# Side-chain chemistry at a minibinder interface with a Curtobacterium oxidoreductase

A protein surface that mixes nonpolar side chains with arginines, glutamines and exposed backbone poses a double problem: a binder must cover the greasy parts while compensating any polar groups it takes out of water. The site considered here, formed largely of strands and loops, belongs to the class I pyridine nucleotide-disulfide oxidoreductase of Curtobacterium sp. ODYSSEY 48 V2.

Target sequence: MAVARTGLRHHEAASAGFAPRTVPVIADDHKVYYPGAQPVQMRITGDTRTGQLLGVQMLGATTTGVAKRIDTAAAALYHHMSADEVSDLDLSYTPPLGSPWDILQAATQAWERQSPARPGAPQ

Starting minibinder, 88 residues: ESFAEFVARMLDEYATQYDSSGYPVYTKAVYFRMTDEMRRRWSRNDQYSDEEMRYYFRHDFEIADENGSGVISRQDMRLLMYFIYDML

Backbone model:
């Protein structure tokens, strides 16, 4: 397996004075338009006061490329982007097909919309 | 006890099975015992029920067990404990 992270974990964000909410998200990697789709588990942390993205963790099989995909989250954090700004970013630059931004945007959209997922959640 | 010290202690205490090279391996059953103890000790996020947490932690283990052997390495277990901690 591969794990990649950037920014603050939930408890680190709370200790730093933010009001964090962490949302679990499952997204498929972009290589799997064919049979055998591989899921990426994410934990996305944002500030409930401002919507600022605070941290992202990714977990996937070694072939999902999470160690490289995390760099989009690192760039977003470096620029202090909000979850809303990240969700809108792909409209300006990259087709959804094969973009490393696709799974990050899935996570920020989920963070913006969701209560925590229920047992038996989609996927 | 810091979370890092807790992780090191848990990995040692639950190291009851070993691979053919003599390295610790952790079954799904041991993994759930470890994650239950983590939740009891470190949970501060009340947004998820025990059932929701177990749902996500089961999927996390299944991703980590890429070959479907039913066990994960000490390194993989350590990484999972840090990944899971973010939901606690």

Every structure and outcome below reflects a computational prediction, and none is a laboratory measurement. Each mutant carries replacements in the binder and is compared with the parent, the best design up to that point. Replacements are carried forward only when a mutant becomes the parent.

## Binder helices 3 and 4

Changing leucine 80 to serine and aspartate 86 to serine leaves predicted binding about the same, and the parent stays. Ser80 gives up the leucine's contact with target Leu59 and only grazes Met1. Ser86 loses a hydrogen bond to target Thr45 but still bonds to Gln57 and the His10 backbone. New contacts from binder Phe83 and Tyr85 may offset the losses.

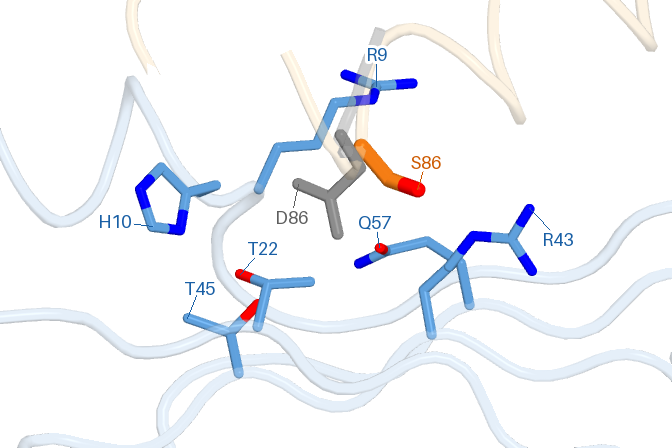
Aspartate 86 to serine near target Arg9, His10, Thr45 and Gln57, with the old side chain gray, the new one orange and target residues blue. The close-ups each come from a single predicted structure, whose polar contacts are dashed; only those that persist from model to model count as bonds in the text.

With tyrosine 56 to lysine and leucine 80 to proline, the mutant is predicted to bind far more weakly. In the parent, Tyr56 lies against target Pro24 and Ala117, and Leu80 against target Met1 and Leu59. The mutant cannot be placed reliably, perhaps because proline, lacking an amide hydrogen, disrupts helix 4.

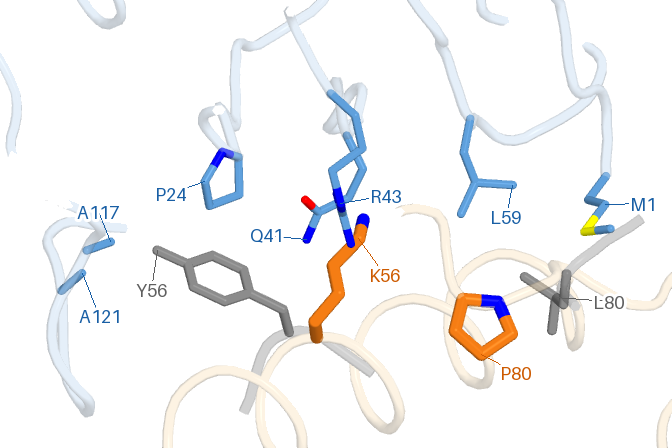
Tyrosine 56 to lysine and leucine 80 to proline, overlaid on the parent's pose, with target Met1, Pro24, Leu59 and Ala117.

Isoleucine 63 to proline, paired with leucine 88 to lysine, gives a design expected to bind more weakly. Its position on the target is uncertain. Binder Ile63 covers target Pro39, Gln41, Leu59 and Gly60, whereas binder Leu88 hardly reaches the target, so lost packing or a distorted helix 3 is a plausible cause.

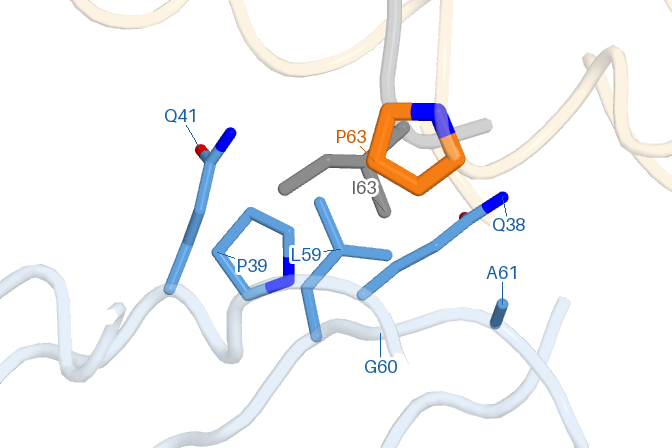
Isoleucine 63 to proline, with target Pro39, Gln41, Leu59 and Gly60.

The mutant carrying tyrosine 85 to tryptophan and aspartate 86 to asparagine is predicted to bind more tightly and becomes the parent. Trp85 keeps the tyrosine's contact with target His11 and adds Arg9. Asn86 retains the hydrogen bond to the target's His10 backbone but loses those to Thr45 and Gln57. The broad indole ring may suit arginine, although neither replacement is tested alone.

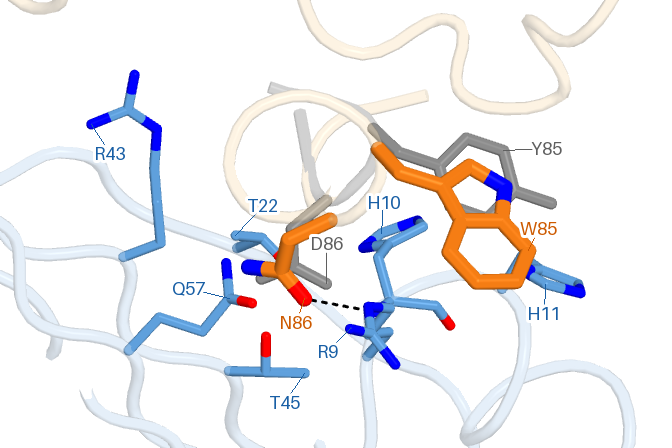
Tyrosine 85 to tryptophan and aspartate 86 to asparagine, with target Arg9, His10, His11 and Gln57.

After phenylalanine 57 to tyrosine and leucine 79 to phenylalanine, the design is predicted to bind more weakly. Phe79 meets target Met1 as the leucine does, position 57 loses only a glancing contact with target Arg43, and binder Met87 gains target Thr22. These small shifts do not explain the result.

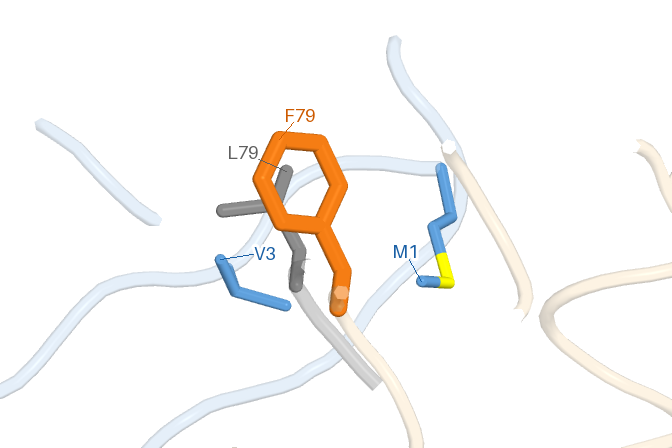
Leucine 79 to phenylalanine, beside target Met1 and Val3.

## The target's strand face and adjoining loops

Aspartate 60 to asparagine with phenylalanine 83 to tyrosine yields a mutant computed to bind far more weakly. Asn60 keeps the hydrogen bond to target Gln41 but loses the salt bridge to Arg43. Tyr83 adds hydrogen bonding to target Gln41, while binder Ile63 loses target Pro39 and Gln41, and binder Trp85 loses target His11. The missing charge, crowding by the hydroxyl, or both could be responsible.

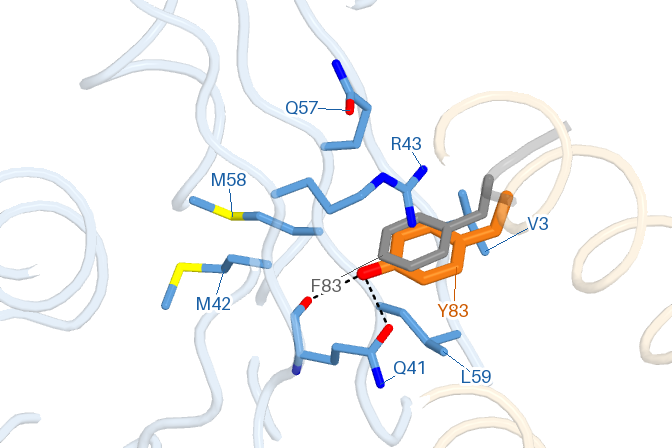
Phenylalanine 83 to tyrosine, among target Val3, Gln41, Arg43, Gln57 and Leu59.

When leucine 80 to glutamate accompanies phenylalanine 83 to tyrosine, the design is predicted to bind far more weakly, with no dependable placement. The parent's Leu80 and Phe83 both rest on target Leu59, so a carboxylate and a hydroxyl may be costly to bury here. The tyrosine's own share remains unresolved.

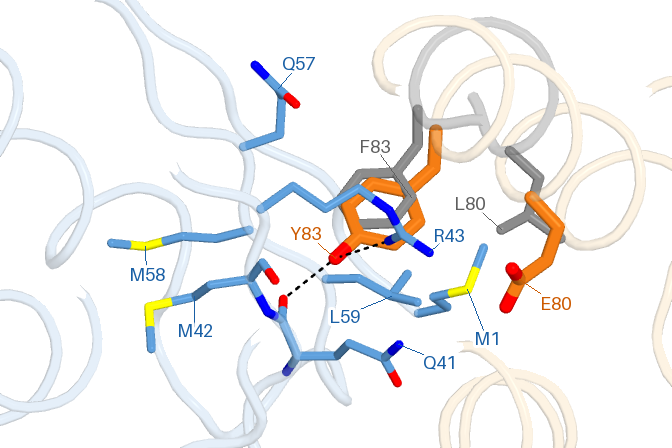
Leucine 80 to glutamate and phenylalanine 83 to tyrosine, with target Met1, Gln41, Arg43 and Leu59.

A mutant with asparagine 86 to aspartate and leucine 88 to glutamine is modelled to bind more weakly. Asp86 gains a salt bridge to target Arg9 and a hydrogen bond to Gln57, but loses the bond to the His10 backbone. Position 88 makes no lasting contact either way. The ion pair may not repay the cost of dehydrating the charge.

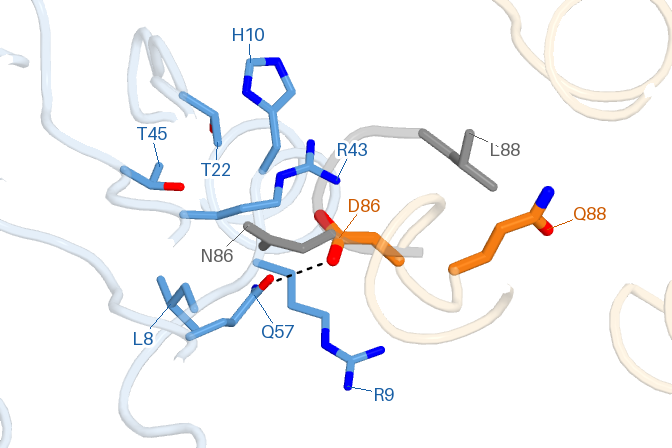
Asparagine 86 to aspartate and leucine 88 to glutamine, with target Arg9, His10 and Gln57.

Glutamine 47 to methionine and glutamate 66 to lysine produce a design predicted to bind far more weakly. Met47 stays against target Arg21 but lacks the hydrogen bond to the Thr22 backbone. Lys66 forfeits the glutamate's bonds to target Thr62 and the Met1 backbone, presumably because its amine cannot accept hydrogen bonds. Binder Trp85 and Asn86 also lose contacts.

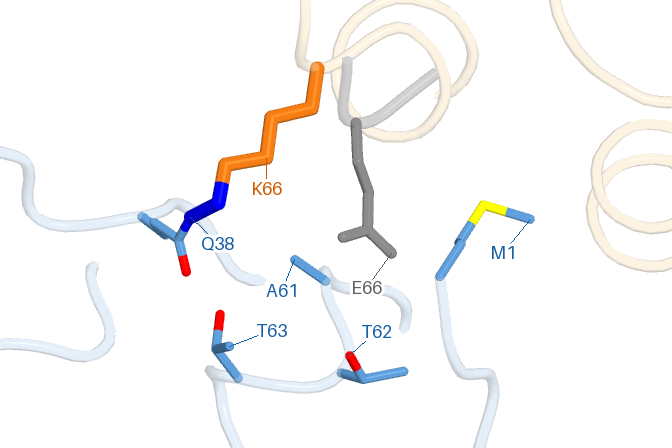
Glutamate 66 to lysine, near target Met1, Ala61 and Thr62.

With phenylalanine 83 to histidine and tryptophan 85 to threonine, the mutant is expected to bind far more weakly. No well-defined complex emerges. The parent's Phe83 spans target Gln41, Arg43 and Gln57 through Leu59, and its Trp85 covers target Arg9 and His11. Smaller, more polar side chains probably cover these surfaces poorly.

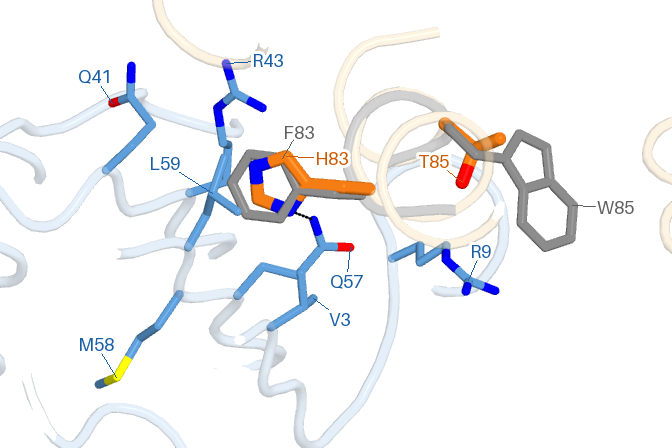
Phenylalanine 83 to histidine and tryptophan 85 to threonine, with target Arg9, Gln41, Arg43 and Leu59.

## Around target Met1 and Arg43

The combination of alanine 64 to phenylalanine and leucine 88 to serine is predicted to bind far more weakly, and its docking is unresolved. Binder Ala64 sits against target Met1, whereas binder Leu88 has no regular partner. An aromatic ring may not fit where the methyl group does.

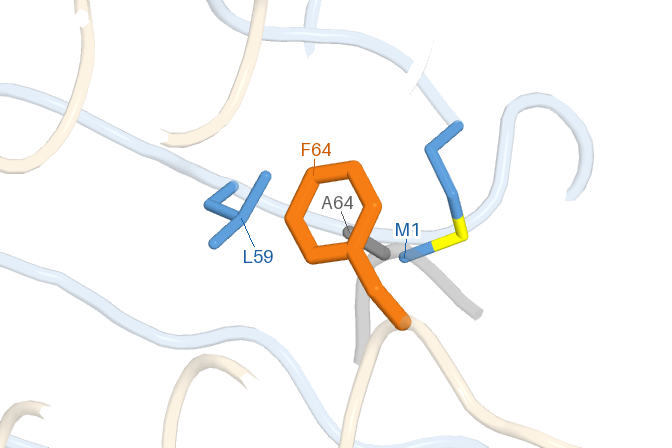
Alanine 64 to phenylalanine, beside target Met1 and Leu59.

Changing asparagine 45 to glutamine and aspartate 60 to tryptophan gives a mutant computed to bind far more weakly. Its orientation is unreliable. The first replacement lengthens a side chain touching target His10. The second removes the charged partner of target Arg43 and adds considerable bulk, probably the greater disturbance.

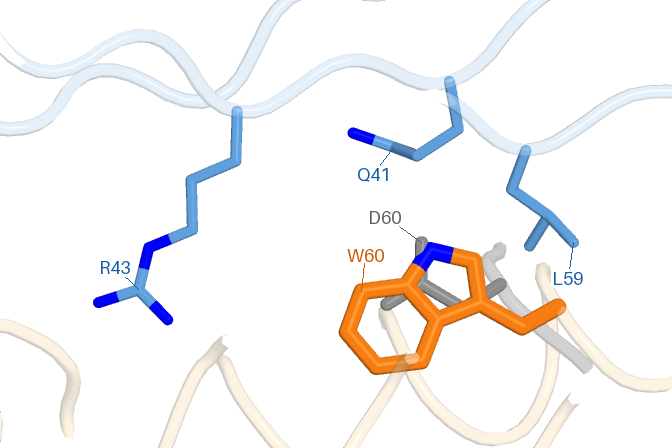
Aspartate 60 to tryptophan, with target Gln41, Arg43 and Leu59.

Carrying arginine 40 to aspartate and aspartate 60 to glutamine, the design is predicted to bind far more weakly. Gln60 still bonds to target Gln41 and touches Leu59, but the Arg43 salt bridge disappears, and binder residues 85 to 87 shed contacts. This suggests that a neutral amide cannot stand in for the carboxylate, although the charge reversal at position 40, off the interface, could also affect the fold.

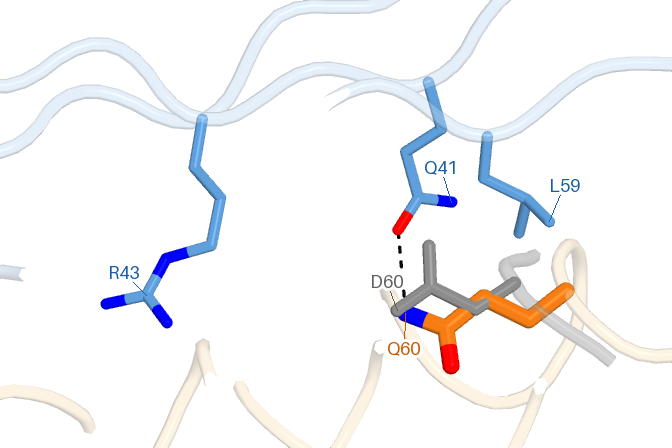
Aspartate 60 to glutamine, with target Gln41, Arg43 and Leu59.

Alanine 64 to methionine, together with leucine 88 to asparagine, makes a mutant expected to bind far more weakly. It finds no clear seat on the target. Even a flexible chain may be too large beside target Met1, but both mutants at position 64 also lose binder Leu88, so crowding remains an inference.

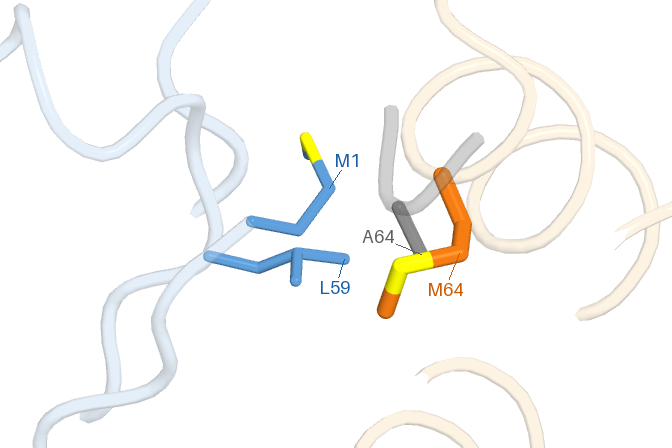
Alanine 64 to methionine, beside target Met1 and Leu59.

## The interface rim and neighboring strands

With asparagine 45 to histidine and aspartate 76 to alanine, the design is predicted to bind more weakly. Position 45 still touches target His10 and position 76 still touches target Met1, so the contacts offer no explanation.

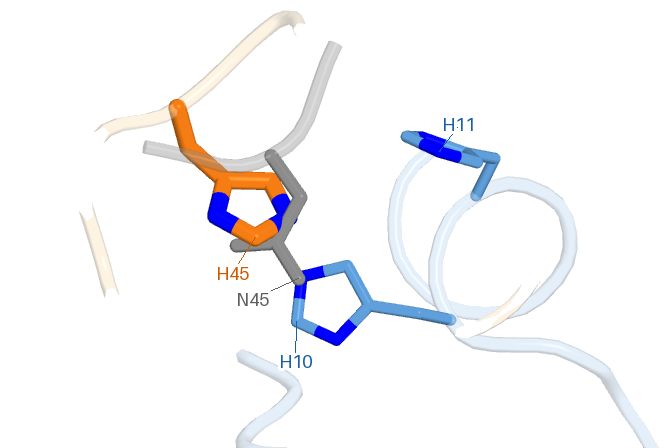
Asparagine 45 to histidine, near target His10 and His11.

Histidine 59 to glutamine and glutamine 75 to arginine give a mutant predicted to bind more tightly, which becomes the parent. Gln59 exchanges contact with target Ile26 for a hydrogen bond to Gln41. Position 75, previously unengaged, now brushes target Met1, while binder Glu66 loses its bond to the target's Thr62 backbone. The new hydrogen bond may help, but its effect is not isolated.

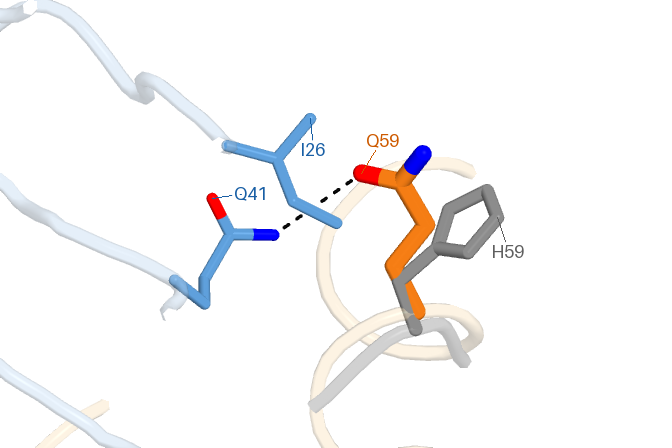
Histidine 59 to glutamine, with target Ile26 and Gln41.

After tyrosine 56 to valine and asparagine 86 to tryptophan, the design is computed to bind more tightly and takes over as parent. Val56 keeps target Pro24 and releases Ala117. Trp86 gives up a hydrogen bond to target Gln57 but extends its contacts beyond Arg9 and Gln57 to Val3, Ala4 and Arg5. Binder Arg75 now bonds to the target's Met1 backbone, while binder Gln59 loses its bond to target Gln41. Broader burial plausibly outweighs the losses.

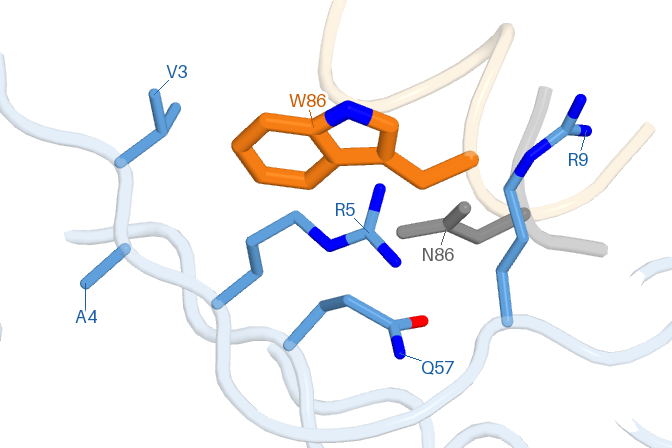
Asparagine 86 to tryptophan, among target Val3, Ala4, Arg5, Arg9 and Gln57.

A mutant bearing tyrosine 48 to glutamate and phenylalanine 57 to leucine is predicted to bind far more weakly. Glu48 lacks the tyrosine's hydrogen bond to the target's Thr22 backbone, and Leu57 loses a marginal contact with target Arg43. Binder Asn45 and Gln47 also lose interactions with target His10, suggesting that the loop shifts.

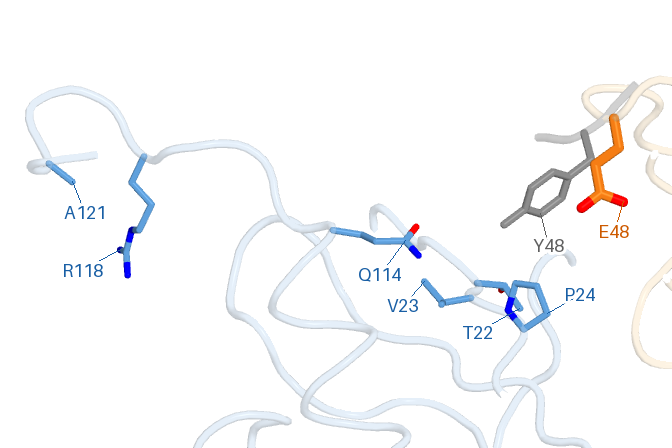
Tyrosine 48 to glutamate, near target Thr22, Val23 and Pro24.

When aspartate 46 to leucine joins aspartate 60 to methionine, the mutant is expected to bind far more weakly and cannot be positioned with confidence. Binder Asp46 has no consistent target partner. Methionine at 60 can reproduce neither the salt bridge to target Arg43 nor a good hydrogen bond to Gln41, making it the likelier cause.

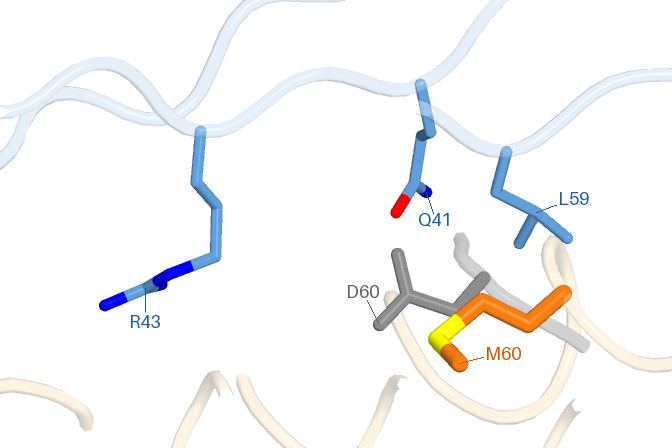
Aspartate 60 to methionine, with target Gln41, Arg43 and Leu59.

## The whole interface

The best design overall differs from the start by Val56, Gln59, Arg75, Trp85 and Trp86. It is predicted to bind far more tightly than the starting minibinder, and its interface is modelled with confidence.

Final sequence: ESFAEFVARMLDEYATQYDSSGYPVYTKAVYFRMTDEMRRRWSRNDQYSDEEMRYVFRQDFEIADENGSGVISRRDMRLLMYFIWWML

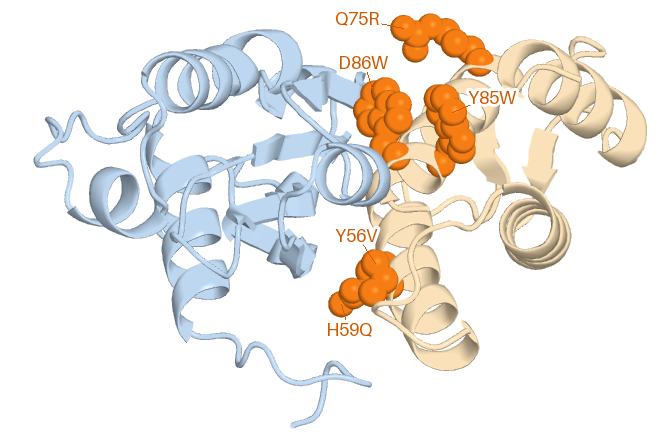
The final complex, with the target pale blue, the binder pale orange and side chains that differ from the start as orange spheres.

The predictions favor a nonpolar center, with binder Ile63, Leu80 and Phe83 surrounding target Leu59, next to an aspartate at binder position 60 that pairs with target Arg43. They also favor large aromatic side chains at binder positions 85 and 86, against target Arg9 and, for position 86, Val3 through Arg5. At the edges, binder Gln47 and Tyr48 hydrogen-bond to the target's Thr22 backbone, and binder Glu66 and Arg75 to its Met1 backbone. Binder position 64 appears best kept small, while 56 accommodates valine and 59 glutamine.

Because the replacements come in pairs, each preference is an inference. On that basis, the predictions disfavor proline within binder helices 3 and 4, loss of the carboxylate at 60 or 66, bulk at 64, more polar rings at 83, and replacements that strip the loop at 47 and 48 of its hydrogen bonds to the target backbone.